Client: The target is a GreA/GreB family elongation factor from Myxococcota, possibly one domain of it: MRDVKRALLDALRDQLRRDRDAAVATAKDAAAGATHEENRAEGDKDMRATESSYIARGQAARVAELEEAIKRIDAIEIRDFDGDSPIGASALVDLEHAGKRTTYLVVTAGGGARVEAAGVTAQTLSTQSPLGRALVGLTEGDEAELAAPQGKRTYEIVRVY
The starting binder is a minibinder of 80 residues: SPSFYFVIARTRSGEEKVSLIYLEGDGSEAAREILLRFARAVLSGDEAEIRRIMREWGLDPEDMEAIKKFILRELRRLSQ

Structure prediction before any mutation:
């Protein structure tokens, strides 16, 4: 099971690295555009240079976010879980909601992704997300309900491994 | 999407625990306002108001005692 978890985390890391590399390329292009627009002596052209500068700063912030996420994924200690183990990072969790069973990989960053390795498909679930925060500390056979004005969602913890 | 969720965890043995999960910022103004509304109803024994708030949040009436216990615990925490 640990080899499967390692492969899933490697798949997540590779996806994050691709996203980071794309954001780096975009930030470089926007920064170059901002410099050109700022040097042009035109009335309304200042708005284009300002926009390029905002885009560059936004992409730089995205790069930093992705780099931090990659660091957190690299720091995850892969653990074995049984039916008495509290859910935490590196847990695979089968949840049942509305008659549908979904497999989640609990992670400290990079939630909301779909990863596949070694014949296993999982959705990544951040410990910082509402569902992740509700599940951490629960065990196999427990139930979690998330209630808000728009409705309630009920999740049964079918398996933790 | 809401600023927070009420979370009810139920163990296999039937134990229930209630908590809040905030999406943005600790103690968002909206979450604080709802907690205070709950707290006033619990302290005054106004069960009709408690049920009304619970319905607004999709909480089952049978969870009344778990909700009361949670609200009183949160009040002690917030008053520190």
């Amino acid at each position: 099971m640990r080899d499967v978890k390692r492969a899933l985390l490697d798949a997540l890391r590779d996806q994050l690295r691709r996203d980071r590399d794309a954001a780096v390329a975009t930030a470089k292009d926007a920064a170059a555009g901002a410099t050109h627009e700022e040097n042009r002596a035109e009335g309304d052209k200042d708005m284009r240079a300002t926009e390029s500068s905002y885009i560059a700063r936004g992409q730089a912030a995205r790069v930093a976010e992705l780099e931090e996420a990659i660091k957190r994924i690299d720091a995850i200690e892969i653990r074995d879980f049984d039916g008495d183990s509290p859910i935490g990072a590196s847990a695979l969790v089968d949840l049942e909601h509305a008659g549908k069973r979904t497999t989640y990989l609990v992670v400290t960053a990079g939630g909301g992704a779909r990863v596949e390795a070694a014949g296993v498909t999982a959705q990544t679930l951040s410990t910082q997300s509402p569902l992740g925060r509700a599940l951490v500390g629960l065990t196999e056979g427990d139930e979690a309900e998330l209630a808000a004005p728009q409705g309630k969602r009920t999740y049964e913890i079918v398996r933790v491994y | 999407s809401p600023s927070f969720y009420f979370v009810i965890a139920r163990t296999r043995s039937g134990e229930e625990k209630v908590s809040l999960i905030y999406l943005e910022g600790d103690g968002s103004e909206a979450a604080r306002e709802i907690l205070l509304r709950f707290a006033r109803a619990v302290l005054s024994g106004d069960e009709a108001e408690i049920r009304r708030i619970m319905r607004e949040w999709g909480l089952d009436p049978e969870d009344m005692e778990a909700i009361k216990k949670f609200i009183l615990r949160e009040l002690r925490r917030l008053s520190q």
Where do the two meet?

Consultant: Mainly along the binder's first strand. The backbones of binder Phe6, Ile8 and Arg10 hydrogen-bond with those of target Ala147, Glu145 and Glu143, so the strand pairs with a target strand. Arg10 also forms salt bridges with target Glu143 and Glu145. At one end, binder Tyr5, Val7 and Ile21 lie against a target helix containing Pro130, Arg133 and Ala134. At the other, binder Ala9, Thr11 and Arg12 approach target Leu138, Gly141 and Asp142. Binder Trp57, Leu59 and Asp60 cover target Ala147 through Pro149 and Lys152. All of this, like every binding outcome below, is predicted from modelled complexes of the two proteins, not measured.

Client: The starting design is the first reference, then. Leu59 is in a loop after the second helix. Hypothetically, would aspartate in place of Leu59 make this binder worse at binding the target or better?

Consultant: Worse, and by a large margin, according to the prediction. In the reference, Leu59 rests against target Ala147. With aspartate, the model finds no placement it can trust, so there are no new contacts to read. A likely reason is that a charged group is a poor substitute for a greasy one against alanine. The reference stays as it is.

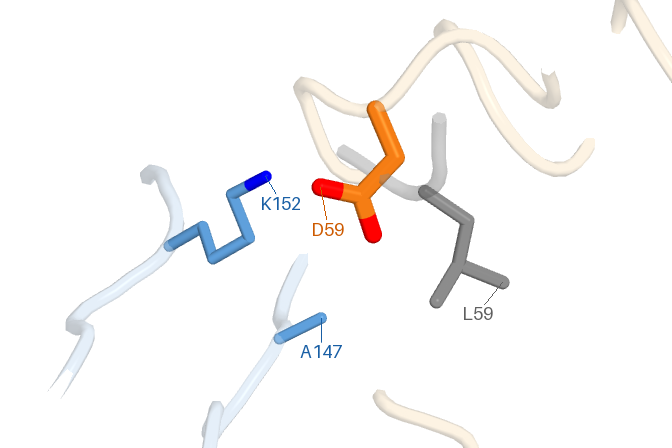
Close-up of aspartate in place of Leu59, laid onto the reference's pose, near target Ala147 and Lys152; the old side chain is gray, the new one orange and the target's residues blue. Dashes in these pictures mark polar contacts in a single prediction; the text follows the consensus of the predictions, so the two can differ.

Client: Tyr5 is on the first strand. Which direction does the affinity for the target move with phenylalanine in place of Tyr5?

Consultant: Downward, by prediction, though not drastically. Tyrosine touches target Pro130, Leu146 and Ala148, and phenylalanine touches the same three. The contacts therefore don't account for the loss. The only chemical difference is the missing hydroxyl, so its polarity may matter here. The reference keeps Tyr5.

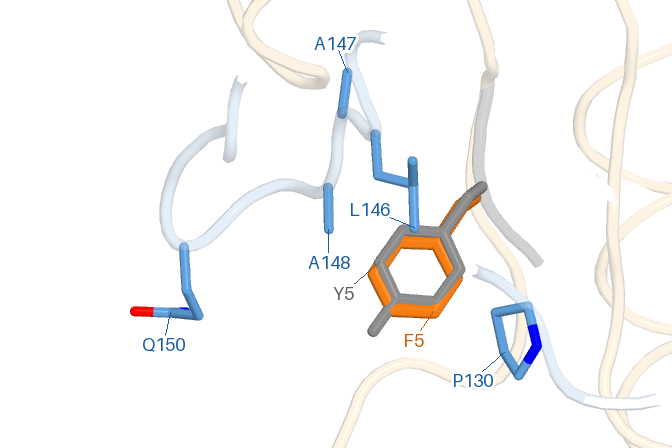
Close-up of phenylalanine in place of Tyr5, with target Pro130, Leu146, Ala147, Ala148 and Gln150.

Client: Further along that strand, what does arginine in place of Thr11 do to binding?

Consultant: It strengthens binding, the prediction says, by a plain margin. Threonine only lies against target Asp142. Arginine forms a salt bridge with Asp142, and its side chain hydrogen-bonds to the backbone of target Gly137. The neighbouring Arg10 also gains packing on target Glu145. The probable benefit is a longer polar side chain that reaches more of the target. This candidate becomes the reference, with Arg11.

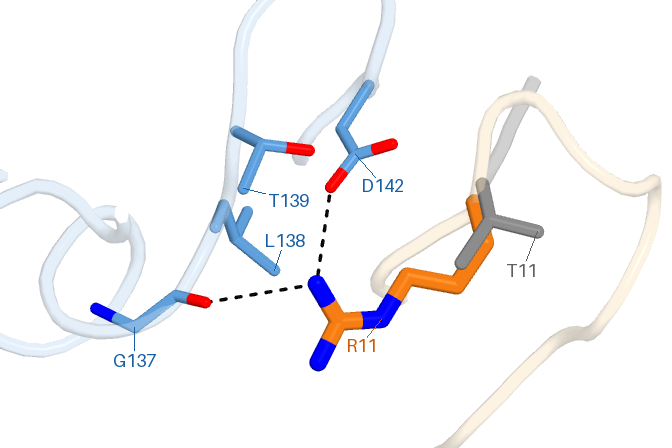
Close-up of arginine in place of Thr11, with target Gly137, Leu138, Thr139 and Asp142.

Client: Next to it is Arg10. Sort tyrosine in place of Arg10 into one of three bins: stronger binder, weaker binder, or no change.

Consultant: Weaker binder, and the predicted drop is large. Arg10 pairs through its backbone with target Glu143, while its side chain forms salt bridges with Glu143 and Glu145. The tyrosine candidate has no reliable modelled pose. Tyrosine carries no positive charge to set against two glutamates, which probably explains much of the loss. Arg10 remains in the reference.

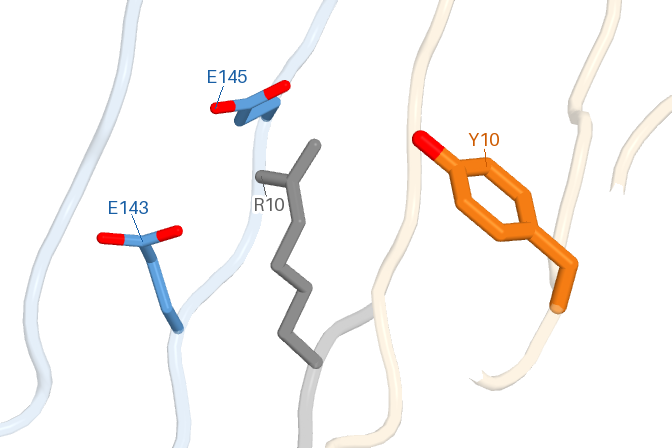
Close-up of tyrosine in place of Arg10, laid onto the reference's pose, with target Glu143 and Glu145.

Client: Glutamine is polar and fairly long. Would you expect glutamine in place of Arg10 to loosen this binder's hold on the target?

Consultant: Yes, it loosens, and the predicted loss is again large. Here too the model fails to settle on a dependable pose. Glutamine can still hydrogen-bond, but it is neutral, so it cannot form the salt bridges to target Glu143 and Glu145. That suggests polarity alone is not enough here and that the positive charge counts. The reference is unchanged.

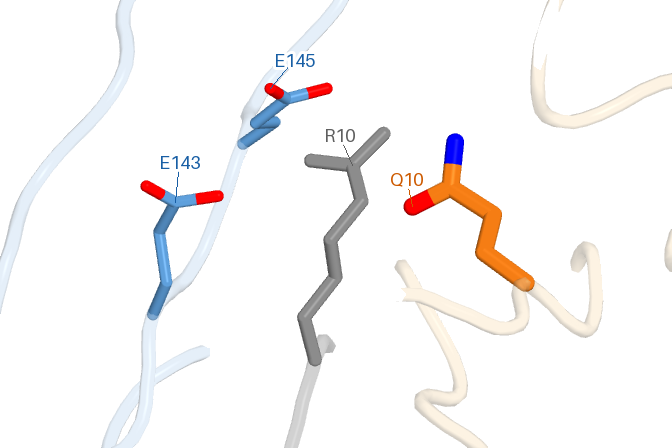
Close-up of glutamine in place of Arg10, laid onto the reference's pose, with target Glu143 and Glu145.

Client: Asp60 sits in the loop near a target lysine and a target glutamate. Hypothetically, would asparagine in place of Asp60 make this binder worse at binding the target or better?

Consultant: Neither better nor worse, as far as the prediction can tell. Asp60 has a salt bridge with target Lys152 but also sits close to Glu145, which has the same charge. Asparagine swaps the salt bridge for a hydrogen bond to Lys152. Losing an attraction and a repulsion together may roughly cancel out. Small packing shifts appear at Ile8, Arg10 and Arg11. The reference keeps Asp60.

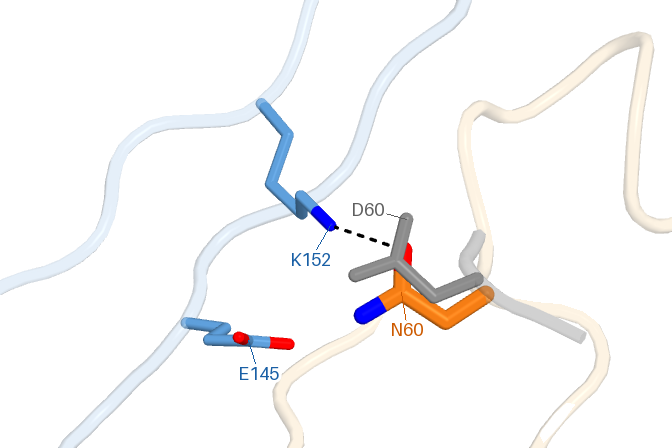
Close-up of asparagine in place of Asp60, with target Glu145 and Lys152.

Client: Back on the first strand, which direction does the affinity for the target move with tryptophan in place of Ile8?

Consultant: Downward, and far, in the prediction. Ile8 contributes a backbone-to-backbone hydrogen bond with target Glu145, in the middle of the strand pairing. With tryptophan, no convincing pose emerges. The much larger side chain may be hard to fit at this point, though without a pose that is only an inference. Ile8 stays in the reference.

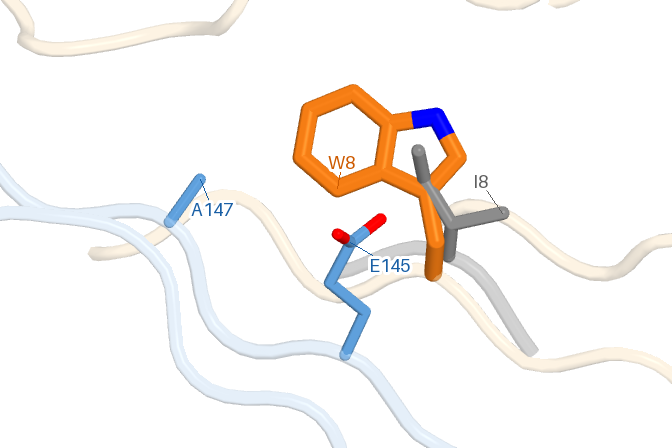
Close-up of tryptophan in place of Ile8, with target Glu145 and Ala147.

Client: Gly58 is in the loop just after Trp57. What does asparagine in place of Gly58 do to binding?

Consultant: It strengthens binding, with a large predicted gain. Glycine, having no side chain, makes only marginal contact with target Ala148 and Lys152 and with Ala147. Asparagine's side chain hydrogen-bonds to the backbone of target Ala148 and Pro149, and it also packs on Gly151. A small polar group facing exposed backbone is the likely source of the gain. The reference now carries Asn58 as well as Arg11.

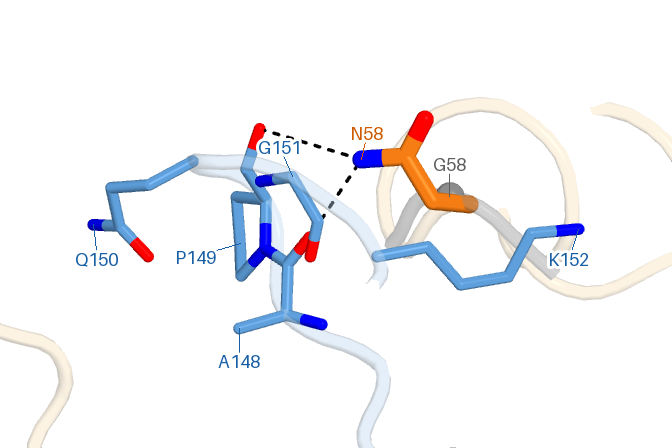
Close-up of asparagine in place of Gly58, with target Ala148, Pro149, Gln150, Gly151 and Lys152.

Client: Returning to position 5, sort arginine in place of Tyr5 into one of three bins: stronger binder, weaker binder, or no change.

Consultant: No change, by prediction. In the current reference, Tyr5 touches target Pro130, Leu146 and Ala148 and hydrogen-bonds to target Arg153. Arginine keeps only Ala148. Elsewhere, binder Ser1 gains a hydrogen bond to target Gln150, Pro2 shifts onto Pro149, and Ile21 trades Ala134 for Leu146. Those gains may offset the losses. Since arginine is polar and phenylalanine is not, the result also fits the idea that a polar end helps here. Tyr5 stays.

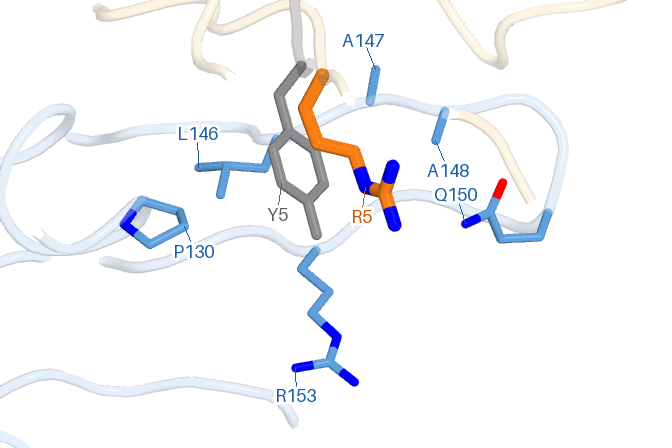
Close-up of arginine in place of Tyr5, with target Pro130, Leu146, Ala147, Ala148, Gln150 and Arg153.

Client: Position 11 now holds arginine. Would you expect glutamate in place of Arg11 to loosen this binder's hold on the target?

Consultant: No, the predicted hold is unchanged. Arg11 packs on target Leu138 and Asp142 and has a salt bridge with Asp142. Glutamate keeps only the packing on Asp142, despite sharing its negative charge. The salt bridge therefore seems not to be decisive, and a long polar side chain of either charge may serve. Arg11 stays in the reference.

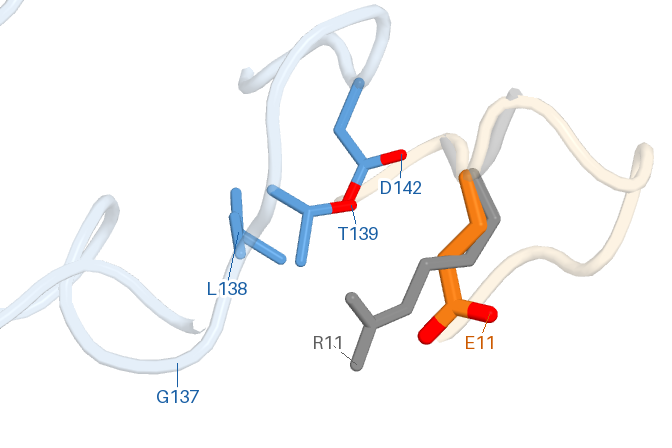
Close-up of glutamate in place of Arg11, with target Gly137, Leu138, Thr139 and Asp142.

Client: Leu23 is in the loop after the second strand. Hypothetically, would alanine in place of Leu23 make this binder worse at binding the target or better?

Consultant: Neither; the prediction shows about the same binding. Leucine packs on target Pro130, and the shorter alanine hardly reaches it. That contact therefore appears to contribute little. The reference keeps Leu23.

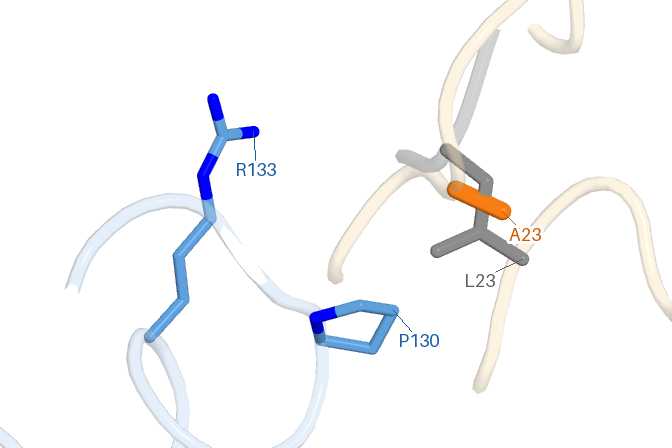
Close-up of alanine in place of Leu23, with target Pro130 and Arg133.

Client: Which direction does the affinity for the target move with tryptophan in place of Arg11?

Consultant: Downward, by a plain step in the prediction. Tryptophan still packs on target Leu138 and Asp142, just as arginine does, but the salt bridge is gone. Glutamate also lacks that salt bridge without a predicted cost, so the likelier problem is a bulky, mostly nonpolar ring beside a charged aspartate. Arg11 stays.

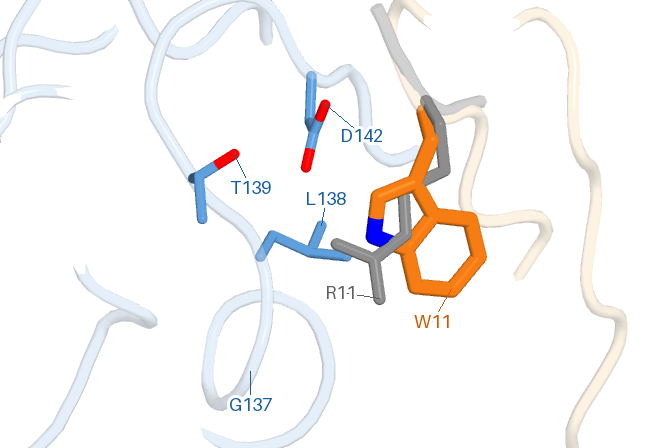
Close-up of tryptophan in place of Arg11, with target Gly137, Leu138, Thr139 and Asp142.

Client: Ser3 is in the loop leading into the first strand and has no lasting contact with the target. What does proline in place of Ser3 do to binding?

Consultant: It strengthens binding, by a plain predicted margin. The contacts don't show why. Proline doesn't touch the target either, and two contacts nearby disappear: Pro2 with target Ala148, and Tyr5 with target Leu146. The cause is best left open. The reference now has Pro3, Arg11 and Asn58.

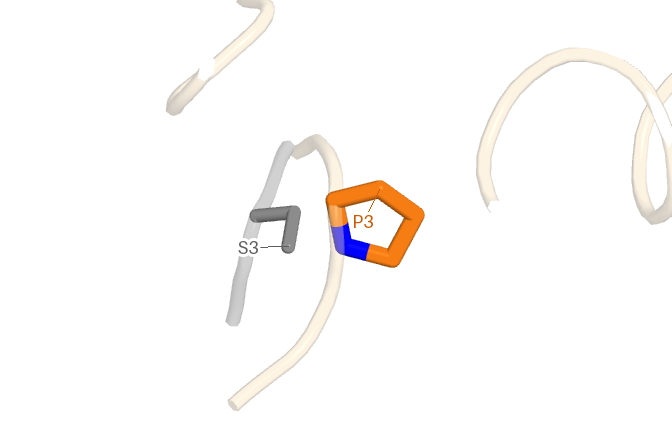
Close-up of proline in place of Ser3, with no target residue close enough to be drawn.

Client: Sort tyrosine in place of Asn58 into one of three bins: stronger binder, weaker binder, or no change.

Consultant: Weaker binder, with a large predicted loss. Tyrosine packs on target Pro149 and Gly151, and Tyr5 regains Leu146. What disappears is the pair of side-chain hydrogen bonds from Asn58 to the backbone of Ala148 and Pro149. Extra ring surface apparently doesn't make up for them. Asn58 remains in the reference.

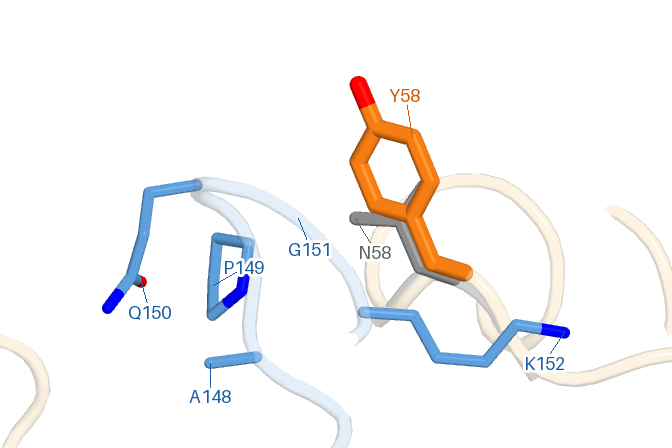
Close-up of tyrosine in place of Asn58, with target Ala148, Pro149, Gln150, Gly151 and Lys152.

Client: Would you expect tryptophan in place of Arg10 to loosen this binder's hold on the target?

Consultant: Yes, it loosens, and the prediction puts the loss as large. The model again gives no trustworthy pose. Like tyrosine and glutamine at this position, tryptophan lacks the positive charge that answers target Glu143 and Glu145. The reference keeps Arg10.

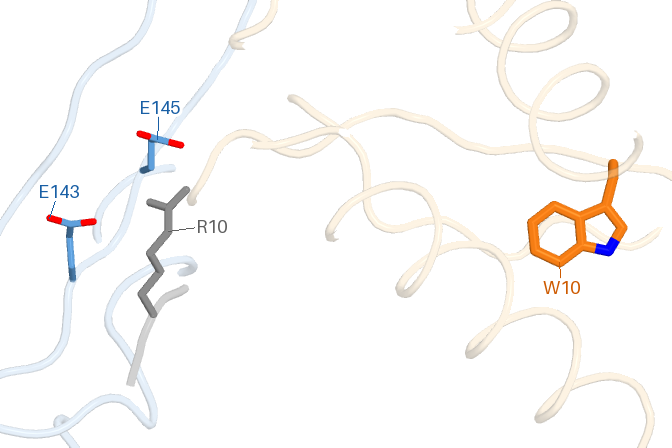
Close-up of tryptophan in place of Arg10, laid onto the reference's pose, with target Glu143 and Glu145.

Client: Ala9 is small already. Hypothetically, would glycine in place of Ala9 make this binder worse at binding the target or better?

Consultant: Worse, by a large predicted margin. Ala9 packs on target Leu138, whereas glycine has no side chain to do so and only grazes Glu143. Nearby, Arg11 loses its packing on Asp142 and Arg12 its salt bridge with target Asp84. The missing methyl group probably matters, though the neighbours' losses may contribute. Ala9 stays.

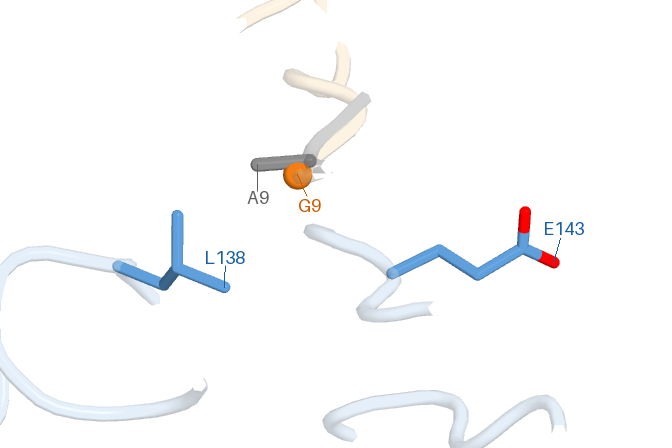
Close-up of glycine in place of Ala9, with target Leu138 and Glu143.

Client: Glu56 is at the end of the second helix, at the edge of the site. Which direction does the affinity for the target move with serine in place of Glu56?

Consultant: Downward, by a plain predicted step. Glu56 has only slight contact with target Ala148 and Pro149, and serine has slight contact with Pro149 alone. Meanwhile, Pro2, Tyr5 and Leu59 gain packing on Ala148, Leu146 and Ala147. The contacts don't explain the loss. The reference keeps Glu56.

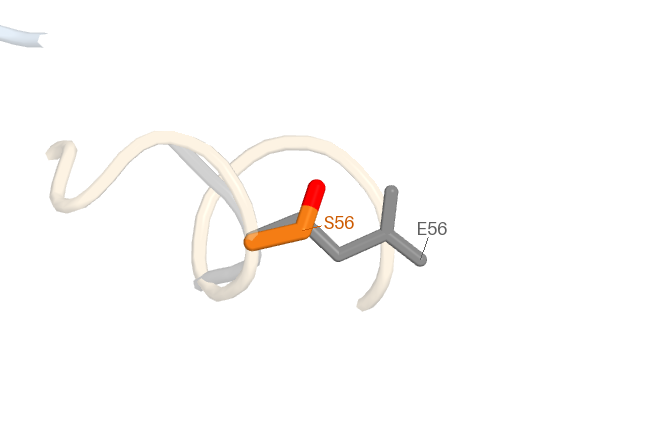
Close-up of serine in place of Glu56, with no target residue close enough to be drawn.

Client: Which design is the best overall, and how does it differ from the start?

Consultant: It is the reference with proline at 3, arginine at 11 and asparagine at 58, predicted to bind far better than the starting design: SPPFYFVIARRRSGEEKVSLIYLEGDGSEAAREILLRFARAVLSGDEAEIRRIMREWNLDPEDMEAIKKFILRELRRLSQ

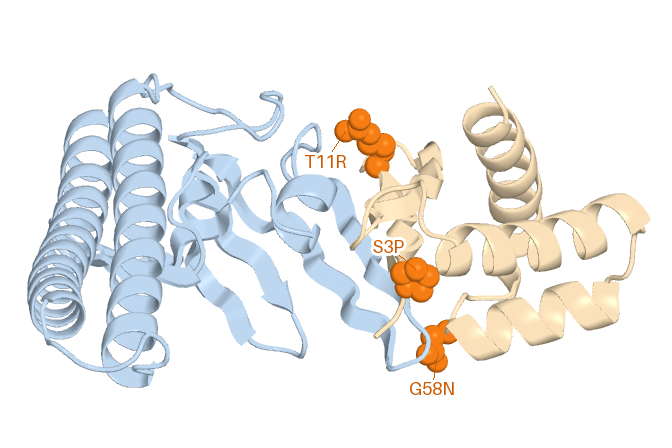
The whole final complex, with the target pale blue, the binder pale orange and the side chains that differ from the start shown as orange spheres.

Client: What does this target want from a binder?

Consultant: The predictions favor a strand that pairs with the target strand through Glu143, Glu145 and Ala147. On that strand, position 10 needs a positive charge facing the two glutamates; every neutral replacement tried is predicted to cost a great deal. Position 9 favors a small side chain against Leu138, but not glycine. Position 8 favors isoleucine over bulky tryptophan. Position 11 suits a long polar side chain of either charge, not tryptophan. Position 5 seems to prefer a polar end, though that rests on weaker evidence.

In the loop, position 58 favors asparagine, whose side chain can hydrogen-bond to the target backbone at Ala148 and Pro149; neither glycine nor tyrosine does that. Position 59 should avoid aspartate. Position 60 accepts aspartate or asparagine near Lys152, and position 23 tolerates trimming to alanine. Proline at 3 and glutamate at 56 are also favored, for reasons the contacts leave unexplained.